# Design review: a minibinder against a phage ABA sandwich domain

The binder covered a patch of strands and adjoining loops on a phage ABA sandwich domain-containing protein from Bacteroidales, a surface mixing hydrophobic side chains with charged ones. All structures and outcomes here are a structural model's predictions, plausible but untested by experiment.

Target sequence, possibly one domain of the protein: MNEDYVSFEVAKLLKEKGFDWPCQAFYNANGILVASPVHTVNDELEDSDIACPTLYMAQKWLRSKGYHVEVVYMANDLWRYDILTIPRHDCVWISETKPSDYMSYEYALNAGILEALKLI

Starting binder sequence: MTAAEERAAFRAVLAQVRGVDADVQFVLDEFAHLVRRYASVPKTPETEKVVAEKLRKARERLEELRDRQ

Backbone model:
């Protein structure tokens, strides 16, 4: 995974959930991340191409939908995530202990974005 | 069971654990996070269900580790 960008799986679900913000990259038909010289949106791409935001942009877009994905650093030098609501600050999801044991901050964030998208 | 009841049940199991190896320490770290998160949020039915389930899983894992000692 390129650590700055969402995974192919996340990009697919973002598109399915109506993600329409301009991106500087996209996944092509083969699932390969390609830089775009101009900002592109899903509606302007071929059907097989998928706009790919950075992790930051995807997290920000989710906040606009009322969800905050919070990455948590654990005492055992592992990372995990919780999903909170905005503005109520409910906790609607806590990552599984085992799947998050070995993930970096970026892997935890990508996983949390994927789970939060399922809530929309 | 409520999150408060699961928290108490976890602590009861912890009292029966004889040593703290890396596996037990991992579960204790998870428990601490769950307690902290629960304290930081409104106690809605949705949050209660999420936290109680995770505490139950932590308690069950701790029981397994206790039984292996």
């Amino acid at each position: 995974m390129n650590e700055d960008y969402v995974s192919f799986e996340v990009a697919k679900l973002l598109k399915e959930k109506g993600f329409d913000w301009p991106c500087q990259a996209f996944y092509n038909a083969n699932g390969i991340l390609v830089a775009s010289p101009v900002h592109t949106v899903n509606d302007e791409l071929e059907d097989s191409d998928i706009a790919c935001p950075t992790l930051y942009m995807a997290q920000k877009w989710l906040r606009s939908k009322g969800y905050h994905v919070e990455v948590v650093y654990m005492a055992n030098d592992l990372w995990r995530y919780d999903i909170l609501t905005i503005p109520r600050h409910d906790c609607v999801w806590i990552s599984e202990t085992k799947p998050s044991d070995y993930m970096s901050y970026e892997y935890a964030l990508n996983a949390g974005i994927l789970e939060a998208l399922k809530l929309i | 069971m409520t999150a408060a009841e699961e928290r108490a049940a976890f602590r009861a199991v912890l009292a029966q654990v004889r040593g703290v190896d890396a596996d037990v320490q991992f579960v204790l770290d998870e428990f601490a996070h769950l307690v902290r998160r629960y304290a930081s949020v409104p106690k809605t039915p949705e949050t209660e269900k999420v936290v109680a389930e995770k505490l139950r899983k932590a308690r069950e894992r701790l029981e397994e580790l206790r039984d292996r000692q």

The binder's second helix lay across the target's Val72, Met74, Arg80 and Asp82, while its third followed Cys91 through Glu96. Residues numbered 70 and above are the target's throughout, and lower numbers are the binder's. Each variant was compared with its parent, the best design up to that point.

## Tyrosine in place of His33

Tyrosine in place of His33 greatly diminished predicted binding. The histidine had packed against the target's Val72, Met74 and Arg80 and hydrogen-bonded to Asp82. The variant had no reliable docked structure, so crowding by the larger ring was only a possibility.

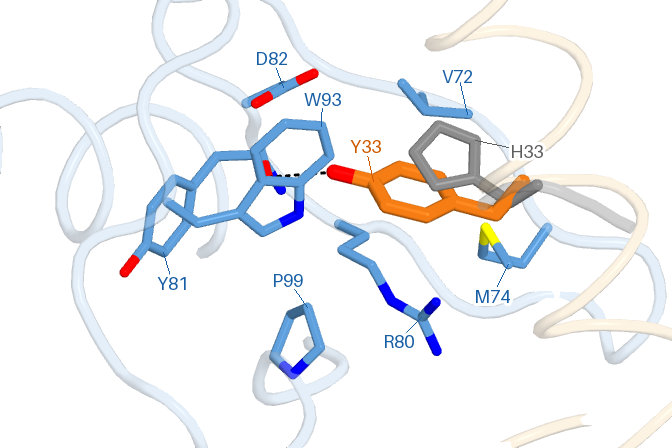
Tyrosine (orange) in place of His33 (gray), with target residues including Val72, Met74, Arg80 and Asp82 in blue. Each close-up shows one of several predicted models, with close polar atoms joined by dashes; a bond that most other predictions lack is treated as absent in the text.

## Histidine in place of Phe26, glutamate in place of Asp29

The variant with histidine at 26 and glutamate at 29 was predicted to bind worse. Phe26 had rested on the target's Asn76, Leu78 and Thr97; histidine instead hydrogen-bonded to Asn76 and Asp101 and touched Lys98. Glu29 reached Ala75 and Asn76, which aspartate had only grazed, and Thr44 gained a hydrogen bond to Asp90. Exposed polar contacts may have compensated poorly for lost hydrophobic packing, though neither mutation was tested alone.

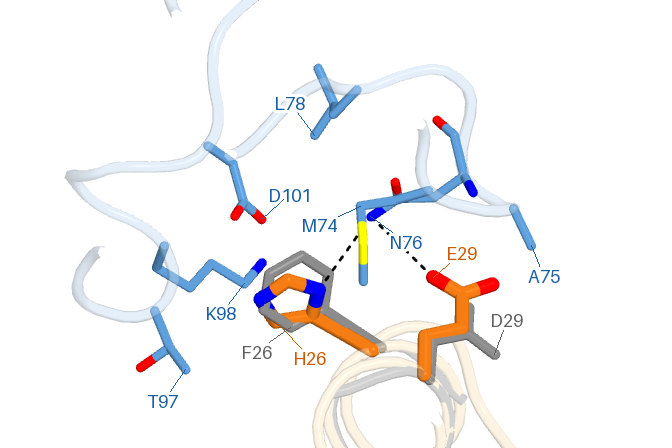
Histidine at 26 and glutamate at 29, near the target's Asn76, Leu78, Lys98 and Asp101.

## Leucine in place of Arg37

With leucine in place of Arg37, the modelled interaction was severely weakened. Arginine had formed salt bridges with the target's Glu70 and Asp82 and packed on Leu84 and Cys91. Leucine, which cannot pair with those acids, gave no dependable binding arrangement.

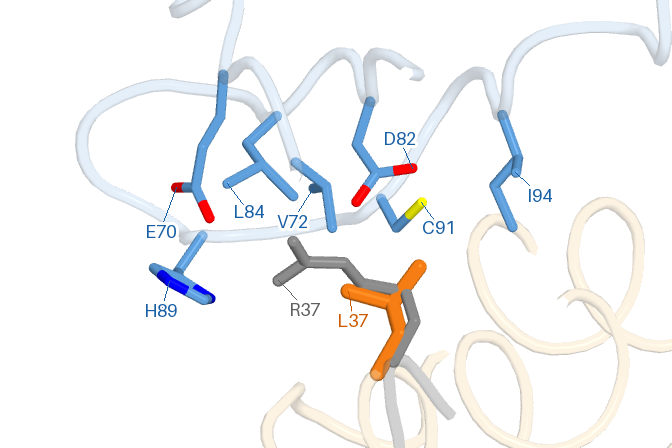
Leucine at 37, near the target's Glu70, Asp82, Leu84 and Cys91.

## Serine in place of Thr47

Serine in place of Thr47 enhanced predicted binding. It kept threonine's hydrogen bond to the backbone of the target's Cys91 and added one to Asp90, as did the binder's Thr44. Shedding a methyl group perhaps let the hydroxyl settle closer to the loop. Ser47 was carried forward.

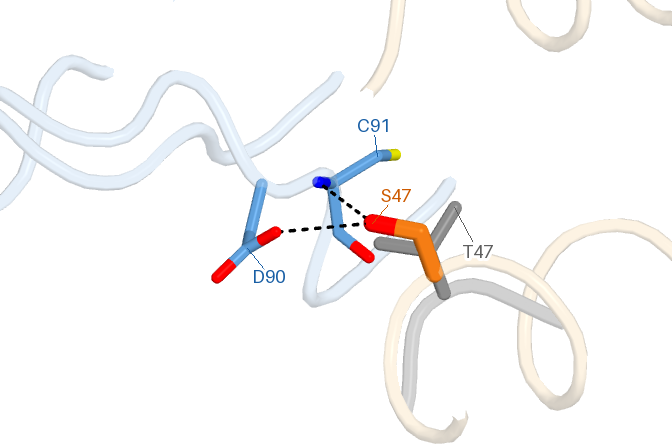
Serine at 47, beside the target's Asp90 and Cys91.

## Valine in place of Glu46

The variant with valine at 46 was expected to bind better. Glutamate had packed on the target's Val92 but put a negative charge near Asp90. Valine kept the packing and probably relieved that repulsion, while Thr44 settled against Asp90 and Val50 against Cys91. Val46 joined Ser47 in the parent.

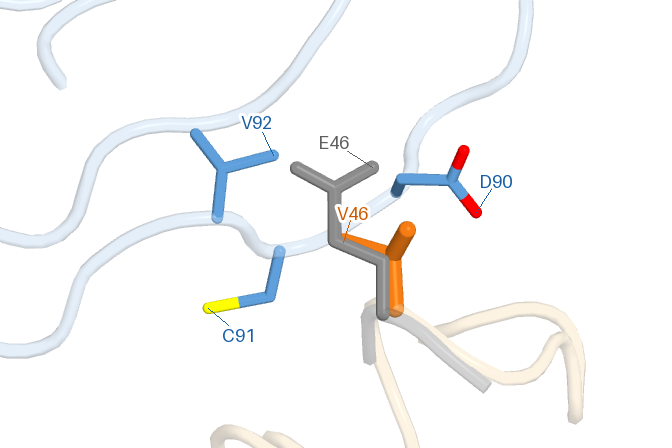
Valine at 46, beside the target's Asp90 and Val92.

## Phenylalanine in place of Val50

With phenylalanine in place of Val50, the predicted interaction was much weaker. Valine had nestled against the target's Cys91, Val92, Trp93 and Ile94. The variant could not be placed with confidence, suggesting too little room for an aromatic ring.

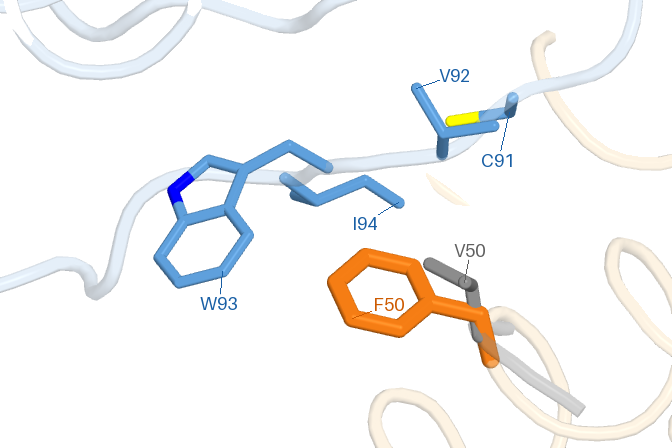
Phenylalanine at 50, near the target's Cys91 through Ile94.

## Tyrosine in place of His33, alongside Val46 and Ser47

Tyrosine at 33, examined in the updated parent, again sharply diminished predicted binding. This time it reproduced histidine's contacts, although Arg37 lost its packing on the target's Asp82 and Val50 its packing on Cys91. The larger ring may have displaced its neighbors, but the contacts did not explain so large a loss.

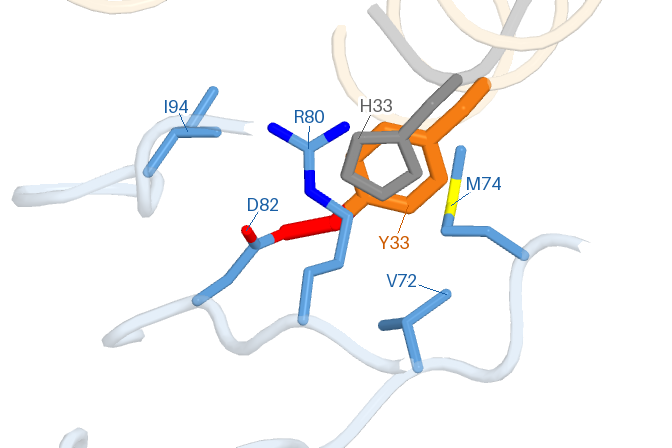
Tyrosine at 33, among the target's Val72, Met74, Arg80 and Asp82.

## Glutamate in place of Arg37

The variant with glutamate at 37 was predicted to bind far worse, and no trustworthy complex emerged. Where arginine had paired with the target's Glu70 and Asp82, another acid would presumably be repelled.

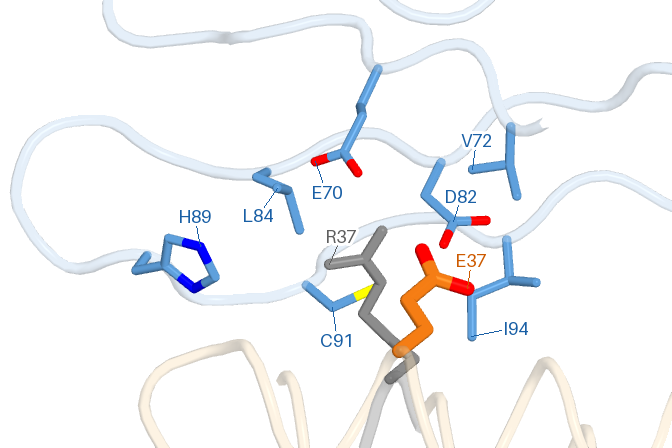
Glutamate at 37, laid onto the parent's pose near the target's Glu70 and Asp82.

## Proline in place of Arg37

With proline in place of Arg37, the computed interaction was greatly weakened, leaving the binder's placement uncertain. Proline likewise offered no charge to the target's Glu70 and Asp82, and may also have distorted the second helix.

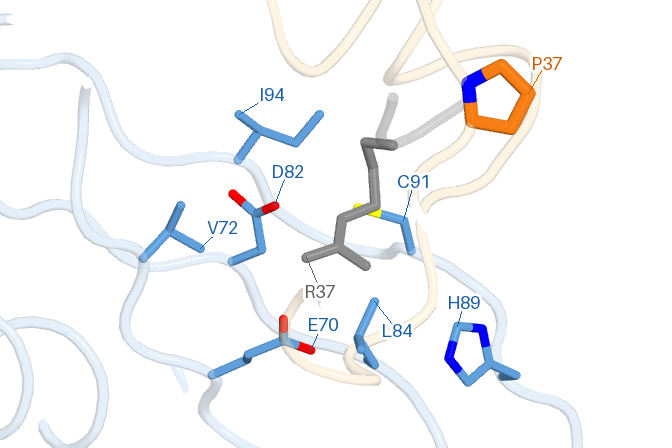
Proline at 37, laid onto the parent's pose near the target's Glu70, Asp82 and Leu84.

## Leucine in place of Val41

Leucine in place of Val41 strongly diminished predicted binding. This loop valine had only brushed the target's His89 and Cys91. Leucine packed on Cys91, while Thr44 lost its packing on Asp90. These small shifts did not account for the drop.

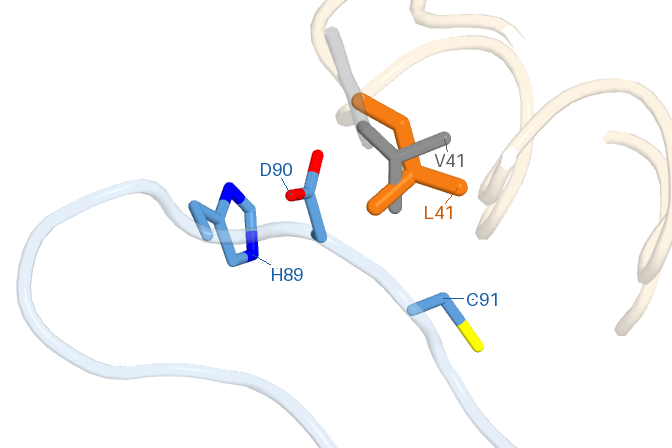
Leucine at 41, beside the target's His89, Asp90 and Cys91.

## Aspartate in place of Val41

The variant with aspartate at 41 was expected to bind much worse and had no settled position on the target. Given that leucine also fared badly, valine's compact, branched shape may have mattered more than its faint contacts with His89 and Cys91 implied.

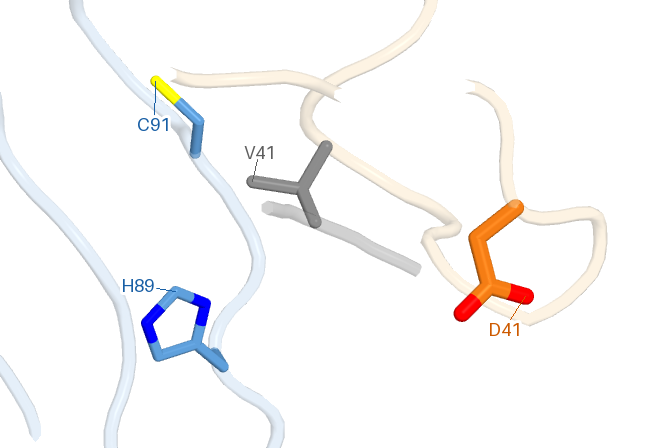
Aspartate at 41, laid onto the parent's pose near the target's His89 and Cys91.

## Lysine in place of Val50, phenylalanine in place of Lys54

With lysine at 50 and phenylalanine at 54, the modelled interaction was drastically weakened and docking was unreliable. The pair put a long, charged side chain where valine had fitted snugly. It also removed Lys54, which had packed on the target's Ile94, hydrogen-bonded to its backbone and formed a salt bridge with Glu96. Either change could have been responsible.

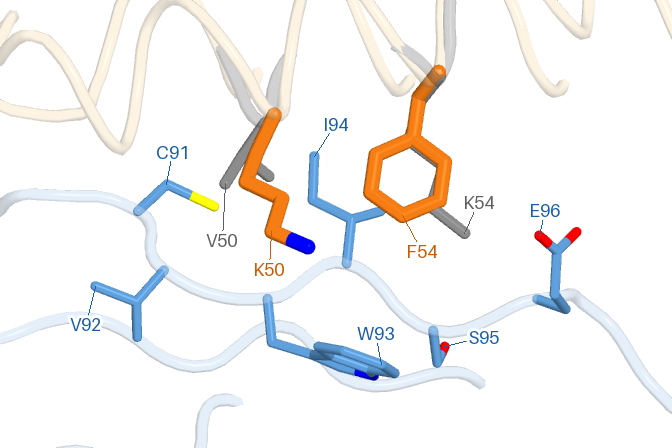
Lysine at 50 and phenylalanine at 54, laid onto the parent's pose along the target's Cys91 through Glu96.

## Arginine in place of Glu30

Arginine in place of Glu30 greatly diminished predicted binding. Glutamate had made a salt bridge with the target's Arg80 and a hydrogen bond to Thr97. Arginine touched Thr97 and hydrogen-bonded to the backbone of Ser95, but set a positive charge beside Arg80. Trading attraction for repulsion was the likely cost.

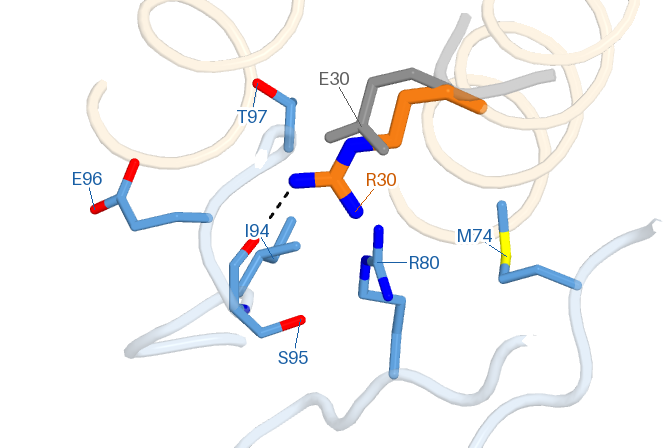
Arginine at 30, near the target's Arg80, Ser95 and Thr97.

## Leucine in place of Lys54

The variant with leucine at 54 was predicted to bind far worse, with no convincing bound arrangement. Leucine could supply neither lysine's hydrogen bond to the backbone of the target's Ile94 nor its salt bridge with Glu96, which probably explained the loss.

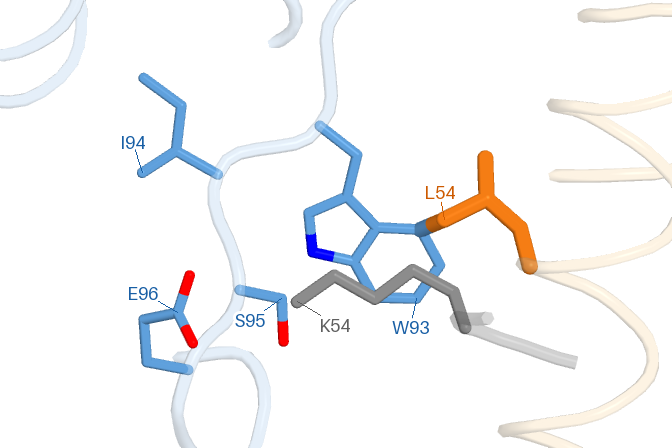
Leucine at 54, near the target's Ile94 and Glu96.

## Glutamate in place of Ser47

With glutamate in place of Ser47, the predicted interaction was severely weakened and the complex poorly defined. Serine had hydrogen-bonded to the target's Asp90 and the backbone of Cys91. Glutamate was probably too long for that spot and repelled by Asp90.

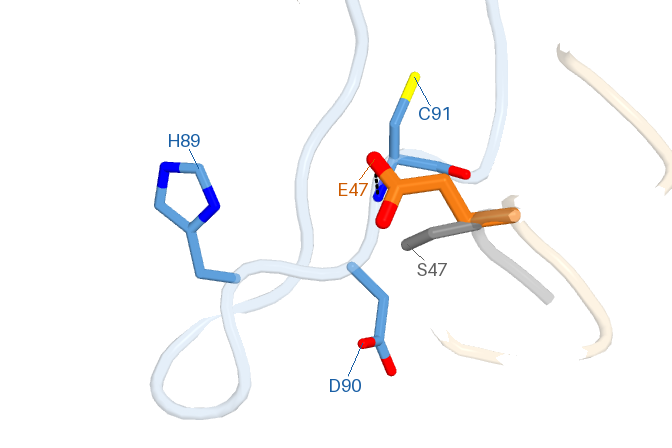
Glutamate at 47, near the target's Asp90 and Cys91.

## Glutamate in place of Asp29, glutamine in place of Glu30

Glutamate at 29 together with glutamine at 30 sharply diminished predicted binding. Position 29 stayed marginal, while glutamine merely skimmed the target's Arg80 and Thr97, losing the salt bridge and hydrogen bond. That agreed with a need for an acid at 30, although the paired mutations prevented a firm attribution.

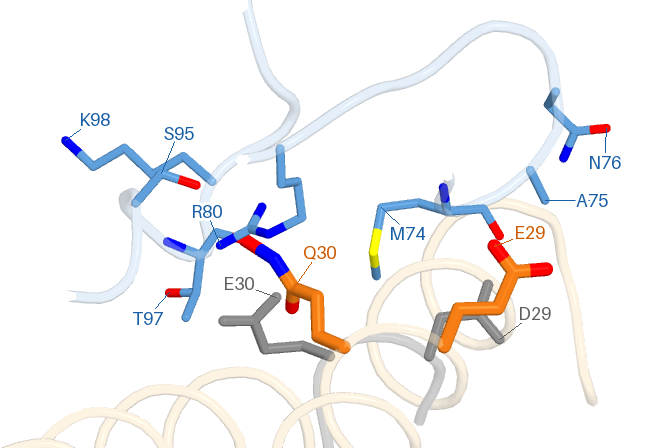
Glutamate at 29 and glutamine at 30, near the target's Met74, Ala75, Arg80 and Thr97.

## Glutamine in place of Lys54

The variant with glutamine at 54 was expected to bind worse. It still packed on the target's Ile94 but lost the backbone hydrogen bond and the salt bridge with Glu96. The penalty was milder than with leucine, perhaps because a polar side chain better suited this site.

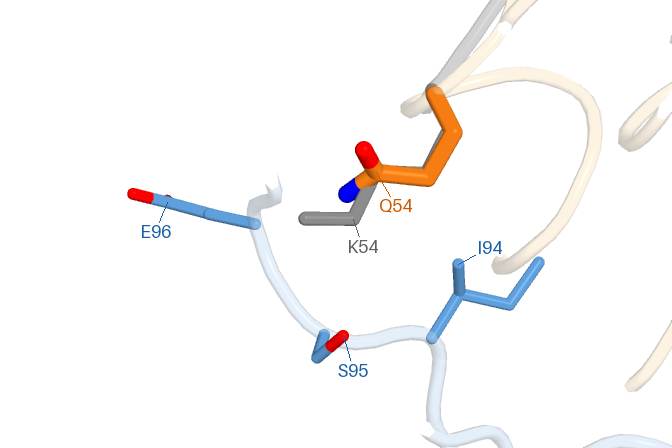
Glutamine at 54, near the target's Ile94 and Glu96.

## Isoleucine in place of Arg7, serine in place of Thr44

With isoleucine at 7 and serine at 44, the predicted interaction was strengthened. Position 7, in the first helix, made no lasting target contact before or after. Serine kept threonine's hydrogen bond to the target's Asp90 without its packing; Val41 now packed on Cys91, and Val50 no longer did. The contacts did not clearly explain the gain, and neither mutation could be credited alone. Both were carried forward.

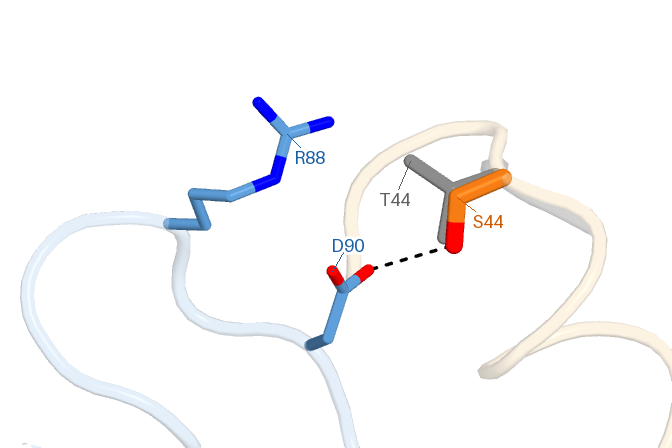
Serine at 44, near the target's Arg88 and Asp90.

## Leucine in place of Arg37, alongside Ile7, Ser44, Val46 and Ser47

Leucine at 37, examined in this parent, again greatly diminished predicted binding. It packed on the target's Asp82, Cys91 and Ile94, but the salt bridges were gone. Glu30 also lost its hydrogen bond to Thr97, His33 its packing on Arg80, and Leu34 its packing on Ile94. Arginine therefore appeared to seat much of the second helix.

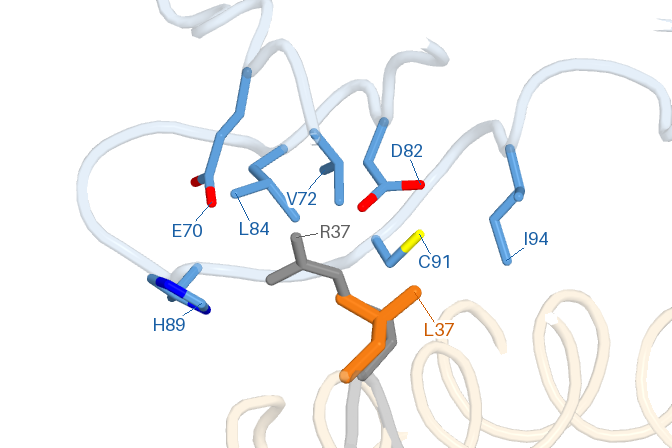
Leucine at 37, among the target's Glu70, Asp82, Cys91 and Ile94.

## The resulting design

The best design carried isoleucine in place of Arg7, serine in place of Thr44 and Thr47, and valine in place of Glu46. It was predicted to bind far better than the starting binder, with a confidently modelled interface.

Its sequence: MTAAEEIAAFRAVLAQVRGVDADVQFVLDEFAHLVRRYASVPKSPVSEKVVAEKLRKARERLEELRDRQ

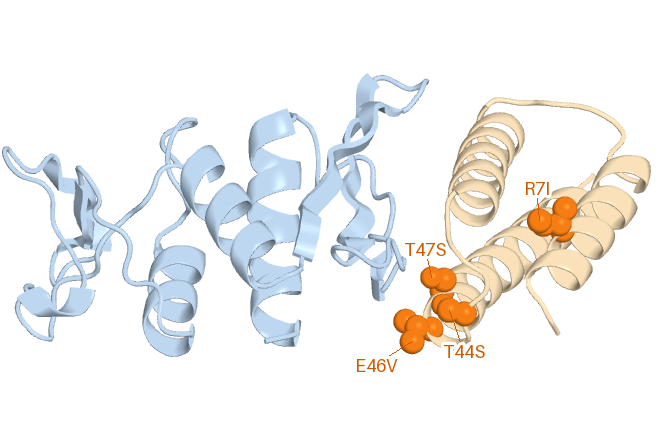
The whole final complex, with the target pale blue, the binder pale orange and the side chains that differ from the start as orange spheres.

## What this target wants from a binder

The predictions favored complementary charges across the interface: binder Arg37 against target Glu70 and Asp82, Glu30 against Arg80, and Lys54 against Glu96. Every variant that neutralized or reversed these fared worse. Between them, His33 was preferred to tyrosine beside Asp82, and compact Val50 to phenylalanine along Val92 through Ile94. The binder's Phe26, Leu34 and Lys57 also made contacts but were never varied alone.

Around the target's Asp90 and Cys91, the predictions favored small, uncharged side chains: serine at 47, valine at 41 and 46, and a hydroxyl at 44, where serine's own contribution remained unproven. They argued against acids near that loop, added bulk at 33, 41 or 50, and hydrophobic replacements for the salt bridges.